Q: The target is an AraC family transcriptional regulator from Eubacteriales, possibly just one domain of it.

Target sequence: MHNIPLLNKGFEEVNPLICGWQSCDKGHFFGPASREYYLIHYVVSGSGVFERAGKRYPLSKDCLFLIRPYELTFYKADKENPWEYIWIGFDGSLVPDLLKNSGFSDDICTMHIPSLSTTFLSMKEVENLQHSSEIFLCGKIFEMFSYLSEEFSPTPKGSTTSVYCKRAKDYIMSNYANHISVESIANMLGIDRRYLCRIFYKYTGSTPQNFIVNYRLEKAAFLLSKHGYTVAEAGRSTGYDDIYNFSKMFKKKYGVPPSRYKNDS

Starting minibinder: MPRRYKVFRYGDQIFIGARSDEGGHVAVAILEKVGDEWVPRDPPYRELPRSEQEELIRRFSDPVEEAKESGEPIAEPEIEEEE

Computed backbone of the complex, before any changes:
Amino acid sequence: MHNIPLLNKGFEEVNPLICGWQSCDKGHFFGPASREYYLIHYVVSGSGVFERAGKRYPLSKDCLFLIRPYELTFYKADKENPWEYIWIGFDGSLVPDLLKNSGFSDDICTMHIPSLSTTFLSMKEVENLQHSSEIFLCGKIFEMFSYLSEEFSPTPKGSTTSVYCKRAKDYIMSNYANHISVESIANMLGIDRRYLCRIFYKYTGSTPQNFIVNYRLEKAAFLLSKHGYTVAEAGRSTGYDDIYNFSKMFKKKYGVPPSRYKNDS
Amino acid sequence: MPRRYKVFRYGDQIFIGARSDEGGHVAVAILEKVGDEWVPRDPPYRELPRSEQEELIRRFSDPVEEAKESGEPIAEPEIEEEE
């Protein structure tokens, strides 16, 4: 059994707490046990059984099982072909959100996912690290969730038009202050620009370009009224290079120039 | 080494766990809510005499009663046994 000594670094979003691996003896078992963190095991070889909430899950090579905080669980290696597994334990404020797109749910605590074998096997490299173990494993947990997200999140293949529209809106909301175009949004989605404009209008009542313009102006109004930004600062902070164009577009939307809007708020 | 214990609640179950060198806390006594009552259950795959389980429940009665009052999953503070 290999347990890697980790410090609790207290990383906010994803915080590794334990890591290890073991080639189990025949019929080796652990539990019933509980803990205050998430724990994932990856089965490298062999077989065994995971038990949770009165249900048995026979598992073998390239399977994962998830243990949630406080949950009482039990697992046992096979008597004839005992498993080898790698485990990673972690907490963090982002973990619930990462799990939403991972294929795990209240009812799904195991999965077969061969694409994660390299990620988990490479976690063993941590034994050769002297002072970066926690950073290295934090990166490996994000890598694991990245692969789970690709496997189990909706893909453009078979996606509905409403999914494309949501992704376009999310992209605009994250990038509005940068140079973005309807073409760059369509390229990010892997769809035709004219198709994007058609579906976006159908589901939002606006073209993507008008949505960008309106979103920028709404953010600028917030900066003027709530954060004391100058007109020039609000324009630059929301993606306008030209203060006169900013003032013109702002007045068109709000009925007053930005300087008056700031004073009236 | 002194044993270290923690009381957990998850759903309709309360567990008294002993700290394990393999991580977490291994259940050594379980209470299950059946209707309005909390009924002792033997931990699966462990054979601790019922009298020892009842002694643990008595010893840790304060955190067990706090766990009964919880409406959500919790773990009470860890308690070190003096021995």
């Amino acid at each position: 059994m290999h347990n890697i000594p980790l410090l609790n670094k207290g990383f906010e979003e994803v915080n590794p707490l334990i890591c290890g691996w073991q080639s189990c003896d025949k019929g080796h078992f652990f539990g019933p046990a509980s803990r205050e963190y998430y724990l994932i095991h990856y089965v490298v070889s062999g077989s065994g059984v995971f038990e949770r909430a009165g249900k048995r899950y026979p598992l073998s090579k390239d399977c994962l099982f998830l243990i949630r905080p406080y949950e009482l669980t039990f697992y046992k290696a096979d008597k004839e072909n005992p498993w080898e597994y790698i485990w990673i334990g972690f907490d963090g404020s982002l973990v619930p959100d990462l799990l939403k797109n991972s294929g795990f749910s209240d009812d799904i605590c195991t999965m077969h996912i061969p694409s994660l074998s390299t990620t988990f096997l490479s976690m063993k490299e941590v034994e050769n690290l002297q002072h970066s173990s926690e950073i290295f494993l934090c990166g490996k947990i994000f890598e694991m969730f990245s692969y789970l997200s690709e496997e189990f999140s909706p893909t453009p293949k078979g996606s509905t038009t409403s999914v494309y529209c949501k992704r376009a809106k999310d992209y605009i909301m994250s990038n509005y202050a940068n140079h973005i175009s309807v073409e760059s949004i369509a390229n990010m989605l892997g769809i035709d620009r004219r198709y994007l404009c058609r579906i976006f209008y159908k589901y939002t009542g606006s073209t993507p370009q008008n949505f960008i313009v309106n979103y920028r102006l709404e953010k600028a109004a917030f900066l003027l009224s709530k954060h004391g930004y100058t007109v020039a600062e609000a324009g630059r902070s929301t993606g306008y290079d030209d203060i006169y164009n900013f003032s013109k577009m702002f007045k068109k939307k709000y009925g007053v120039p930005p300087s008056r809007y700031k004073n009236d708020s | 080494m002194p044993r270290r214990y923690k009381v957990f609640r998850y759903g309709d179950q309360i567990f008294i766990g002993a700290r394990s060198d393999e991580g977490g806390h291994v259940a050594v006594a379980i209470l299950e809510k059946v209707g309005d009552e909390w009924v002792p259950r033997d931990p699966p795959y462990r054979e601790l005499p019922r009298s020892e389980q009842e002694e643990l429940i008595r010893r840790f009665s304060d955190p067990v009663e706090e766990a009964k009052e919880s409406g959500e999953p919790i773990a009470e503070p860890e308690i070190e046994e003096e021995e």

Every structure and outcome here is a computed prediction, with no laboratory measurement behind it.

The first mutant gives the binder aspartate in place of Tyr10, tyrosine in place of His25 and serine in place of Pro73. Tyr10 lies against target Tyr70 and Glu71, His25 forms a backbone hydrogen bond with target Ser34, and Pro73 touches target Tyr70. What happens?

A: Predicted affinity is higher, and this mutant becomes the baseline. Asp10 and Ser73 both meet target Tyr70, the Glu71 contact goes, and Tyr25 keeps the backbone bond. These contacts don't explain the gain, and no single change can be credited.

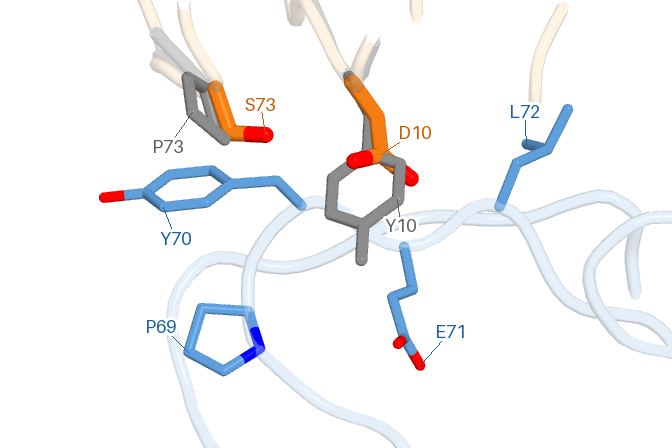
Aspartate in place of Tyr10 and serine in place of Pro73 near target Tyr70 and Glu71, with old side chains gray, new ones orange and target residues blue. Dashes in these pictures mark polar contacts in a single prediction; the text counts only contacts that most of the models share.

Q: Next come asparagine in place of Asp10 and leucine in place of Phe15. These strand residues touch target Tyr70 and Leu72, respectively.

A: The mutant is predicted to bind better, so both changes carry forward. Asn10 adds a hydrogen bond to the backbone of target Tyr70, and Leu15 keeps the Leu72 contact. An amide can donate a hydrogen bond where a carboxylate cannot, and leucine may fit more neatly, but either could be responsible.

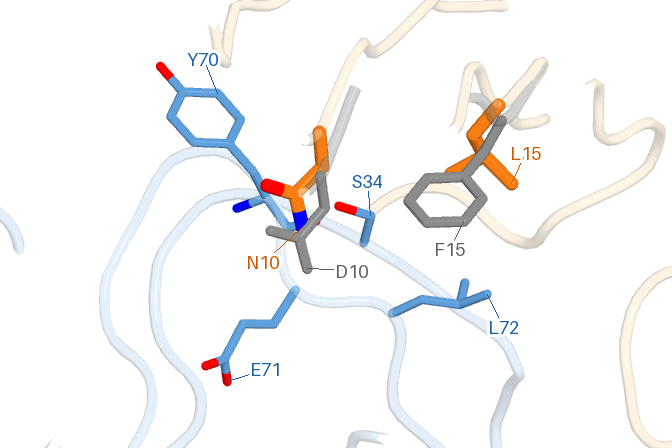
Asparagine in place of Asp10 and leucine in place of Phe15, with target Tyr70 and Leu72.

Q: What about tryptophan in place of Lys6, tyrosine in place of Asn10 and leucine in place of Arg46? Lys6 forms a salt bridge with target Glu36, Asn10 bonds to target Tyr70, and Arg46 rests on target Pro32.

A: It scores far below the baseline, with no reliable placement on the target. Tryptophan cannot form the salt bridge, a plausible cause, though the other changes may contribute.

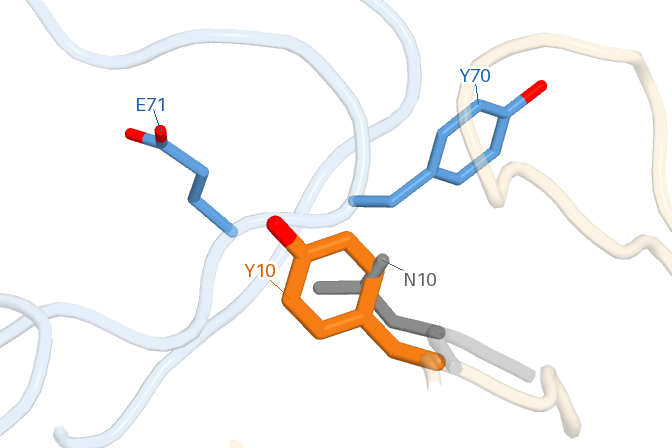
Tyrosine in place of Asn10, overlaid on the baseline's pose, with target Tyr70 and Glu71.

Q: Suppose the binder has tyrosine in place of Lys6, aspartate in place of Phe8 and phenylalanine in place of Val26. Lys6 pairs with target Glu36, Phe8 covers target Ser34, Arg35 and Tyr70, and Val26 meets target Phe30.

A: Predicted affinity is far lower, and the binding geometry is uncertain. Losing a positive charge, trading a ring for a carboxylate and enlarging valine could each do harm.

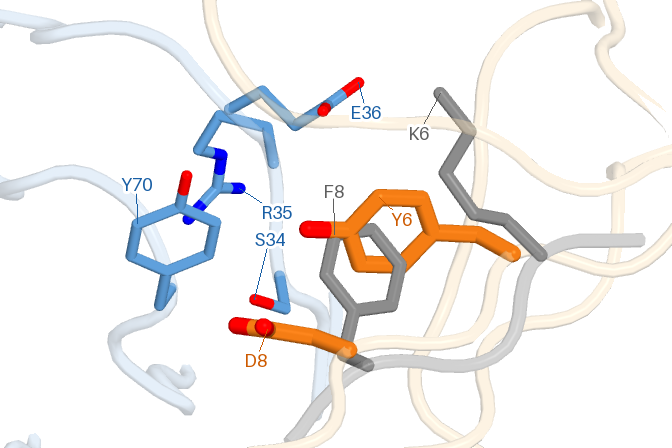
Aspartate in place of Phe8 and tyrosine in place of Lys6, overlaid on the baseline's pose, with target Ser34, Arg35, Glu36 and Tyr70.

Q: And serine in place of Asp21? This loop residue only grazes target Met1 and Asn3.

A: That mutant is predicted to bind much worse. Ser21 still brushes target Asn3, so the contacts offer little explanation. Aspartate often stabilizes turns, and here it may shape the binder's loop.

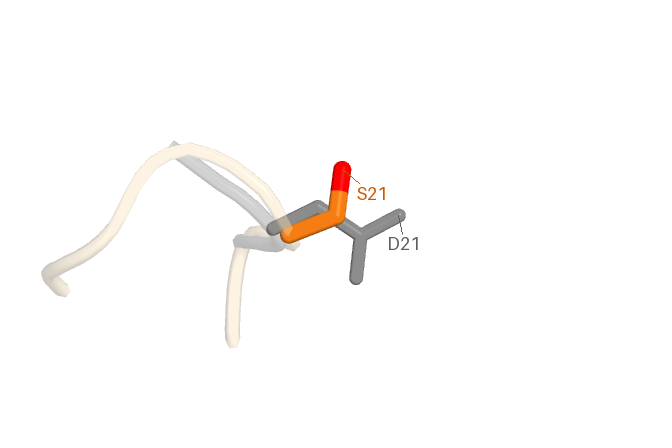
Serine in place of Asp21, with no target residue close enough to be drawn.

Q: How does it fare with histidine in place of Lys6 and tryptophan in place of Val26, the partners of target Glu36 and Phe30?

A: It scores far below the baseline, and no dependable complex emerges. Mostly neutral histidine is a poor substitute in a salt bridge, and tryptophan may crowd target Phe30. Their effects cannot be separated.

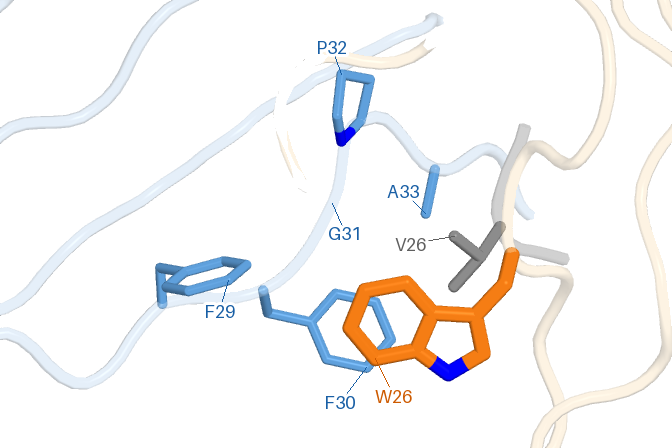
Tryptophan in place of Val26, with target Phe29 through Ala33.

Q: What about asparagine in place of Arg46, the loop residue against target Pro32?

A: Predicted affinity is about the same, and the baseline stays. Asn46 has no lasting target contact, and neighboring Tyr45 loses its hydrogen bond and packing with target Glu51. Those interactions therefore seem dispensable here.

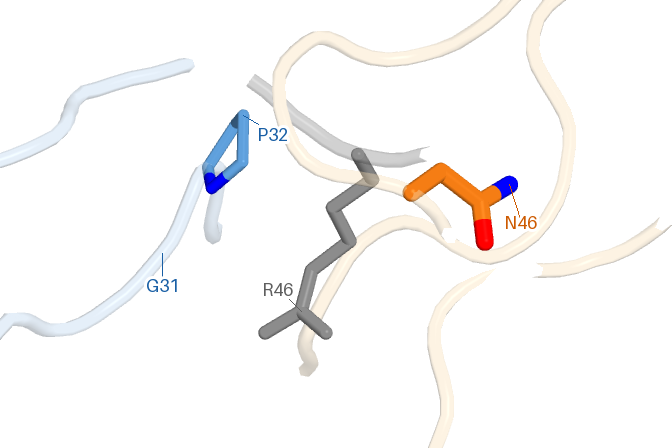
Asparagine in place of Arg46, with target Gly31 and Pro32.

Q: Now take glutamate in place of Leu15, arginine in place of Glu22 and histidine in place of Ala27. Leu15 touches target Leu72, Glu22 touches target Met1 and Phe30, and Ala27 sits against target Pro32, hydrogen bonding backbone to backbone.

A: The mutant is predicted to bind far worse, and its position is unresolved. Possible causes are a charge against hydrophobic Leu72 on the target, the charge reversal in the binder's loop, and added bulk where the backbones meet.

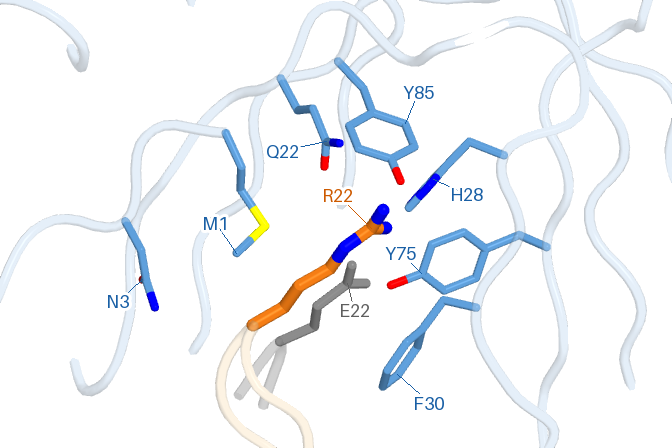
Arginine in place of Glu22, overlaid on the baseline's pose, with target Met1, Asn3, His28 and Phe30.

Q: Another has lysine in place of Val26, phenylalanine in place of Tyr45 and glutamine in place of Arg46. Val26 meets target Phe30, Tyr45 lies against target Glu51 and Phe74 and hydrogen bonds to Glu51, and Arg46 meets target Pro32.

A: Predicted affinity is much lower, with no trustworthy arrangement of the chains. Since the binder tolerates asparagine at 46, the likelier causes are the charge at 26 or the missing hydroxyl at 45.

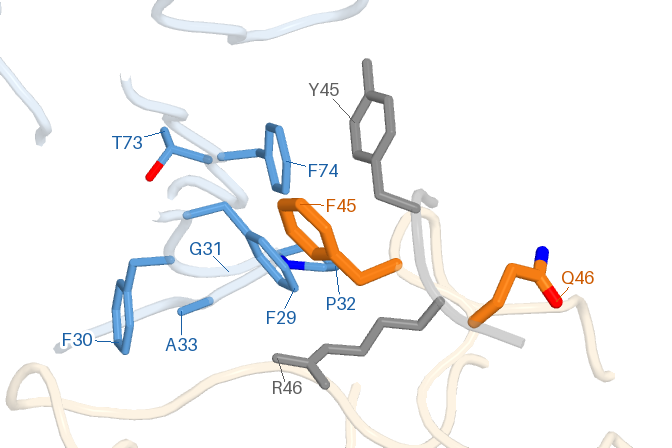
Phenylalanine in place of Tyr45 and glutamine in place of Arg46, overlaid on the baseline's pose, with target Pro32 and Phe74.

Q: What of methionine in place of Tyr45 alone, at that same spot by target Glu51 and Phe74?

A: This scores far below the baseline and cannot be placed with confidence. The single change suggests that Tyr45 is an anchor: flexible methionine offers neither its flat ring nor its hydroxyl.

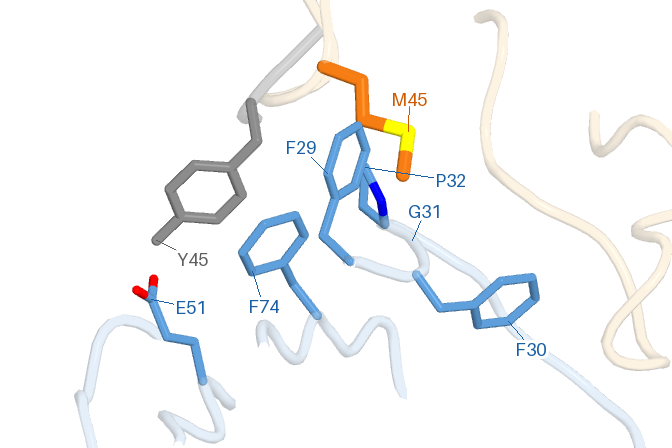
Methionine in place of Tyr45, overlaid on the baseline's pose, with target Pro32, Glu51 and Phe74.

Q: Consider phenylalanine in place of Leu15, arginine in place of Tyr45 and valine in place of Ala75. The old residues touch target Leu72, Glu51 with Phe74, and Glu36, respectively.

A: It is predicted to bind much worse, without a credible docked structure. Phe15 is compatible with the starting complex, so losing Tyr45 is the stronger suspect, though Val75 may contribute. Arginine could in principle pair with target Glu51, but that apparently isn't enough.

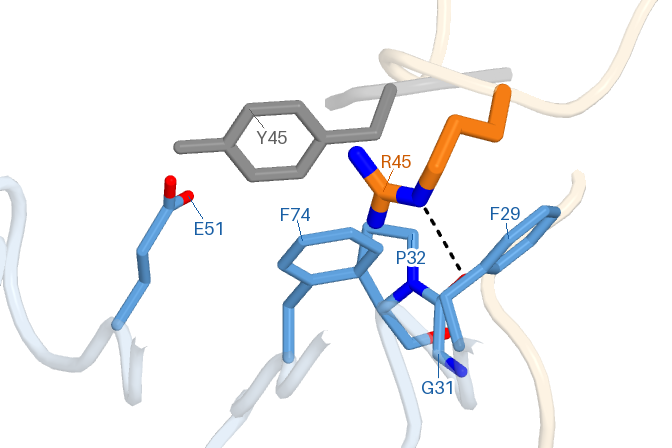
Arginine in place of Tyr45, with target Pro32, Glu51 and Phe74.

Q: How about tyrosine in place of Ile30, a binder strand residue that only just reaches target Leu72?

A: Predicted affinity is higher, making this the new baseline. Tyr30 settles against target Leu72, and binder Pro43 gains contact with target Pro32. Binder Tyr45 trades its hydrogen bond to target Glu51 for bonds to the backbone of target Ala53 and Gly54. The larger ring probably fills spare room and may reseat the nearby loop.

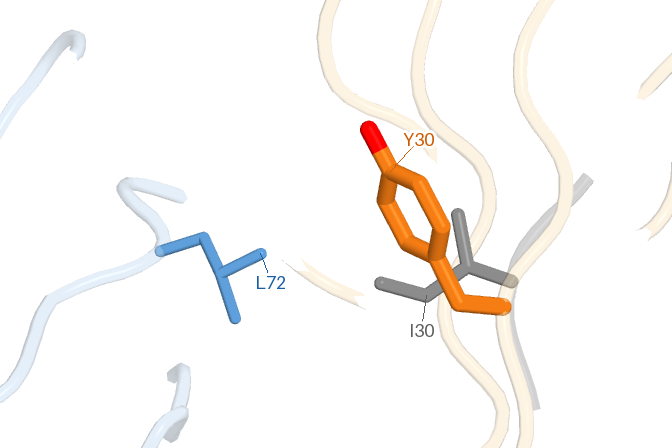
Tyrosine in place of Ile30, with target Leu72.

Q: And histidine in place of Tyr25, whose backbone bonds to target Ser34?

A: The mutant scores about level with the baseline, which is kept. His25 retains the bond, although binder Phe8 loses contact with target Tyr70. A backbone interaction plausibly works with either side chain.

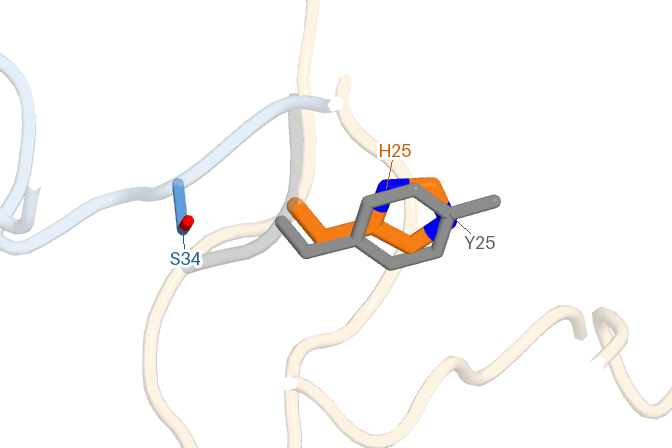
Histidine in place of Tyr25, with target Ser34.

Q: What about aspartate in place of Asn10, which touches target Tyr70 and bonds to its backbone?

A: Predicted affinity is essentially unchanged, so Asn10 stays. Asp10 keeps the contact without the hydrogen bond, while binder Phe8 and Tyr45 lose touch with target Tyr70 and Thr73, respectively. The bond seems to add little, hinting that Leu15 drove the earlier paired gain, although the background now differs.

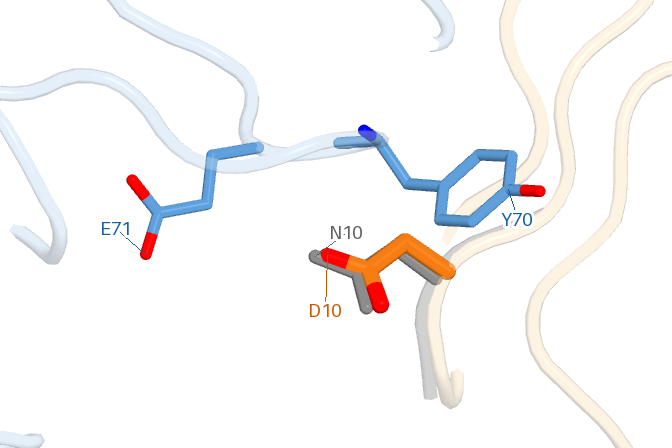
Aspartate in place of Asn10, with target Tyr70 and Glu71.

Q: Which design is best overall?

A: The one carrying Asn10, Leu15, Tyr25, Tyr30 and Ser73. It is predicted to bind far better than the start, with a confidently modelled interface.

Its sequence: MPRRYKVFRNGDQILIGARSDEGGYVAVAYLEKVGDEWVPRDPPYRELPRSEQEELIRRFSDPVEEAKESGESIAEPEIEEEE

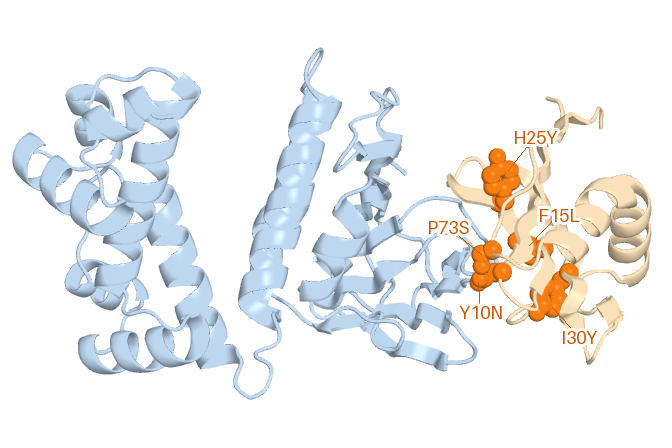
The final complex, with the target pale blue, the binder pale orange and side chains that differ from the start as orange spheres.

Q: What does this target want from a binder?

A: The predictions favor a strand whose backbone, at binder positions 25 and 27, bonds to target Ser34 and Pro32, with nonpolar contacts around it. The clearest side-chain preferences in the binder are tyrosine at 45 by target Phe74, tyrosine at 30 against target Leu72, and aspartate at 21, despite its slight contact.

Evidence from combined changes, which is weaker, favors the binder's Lys6 opposite target Glu36, Phe8 by target Tyr70, Leu15 against target Leu72, compact Val26 against target Phe30 and small Ala27 beside target Pro32. Binder positions 10, 25 and 46 each accept an alternative with little predicted effect.

On the binder, the predictions argue against replacing Tyr45 or Asp21 and, more tentatively, against removing the charge at 6, adding bulk at 26 or 27, or putting charges at 8, 15 or 26.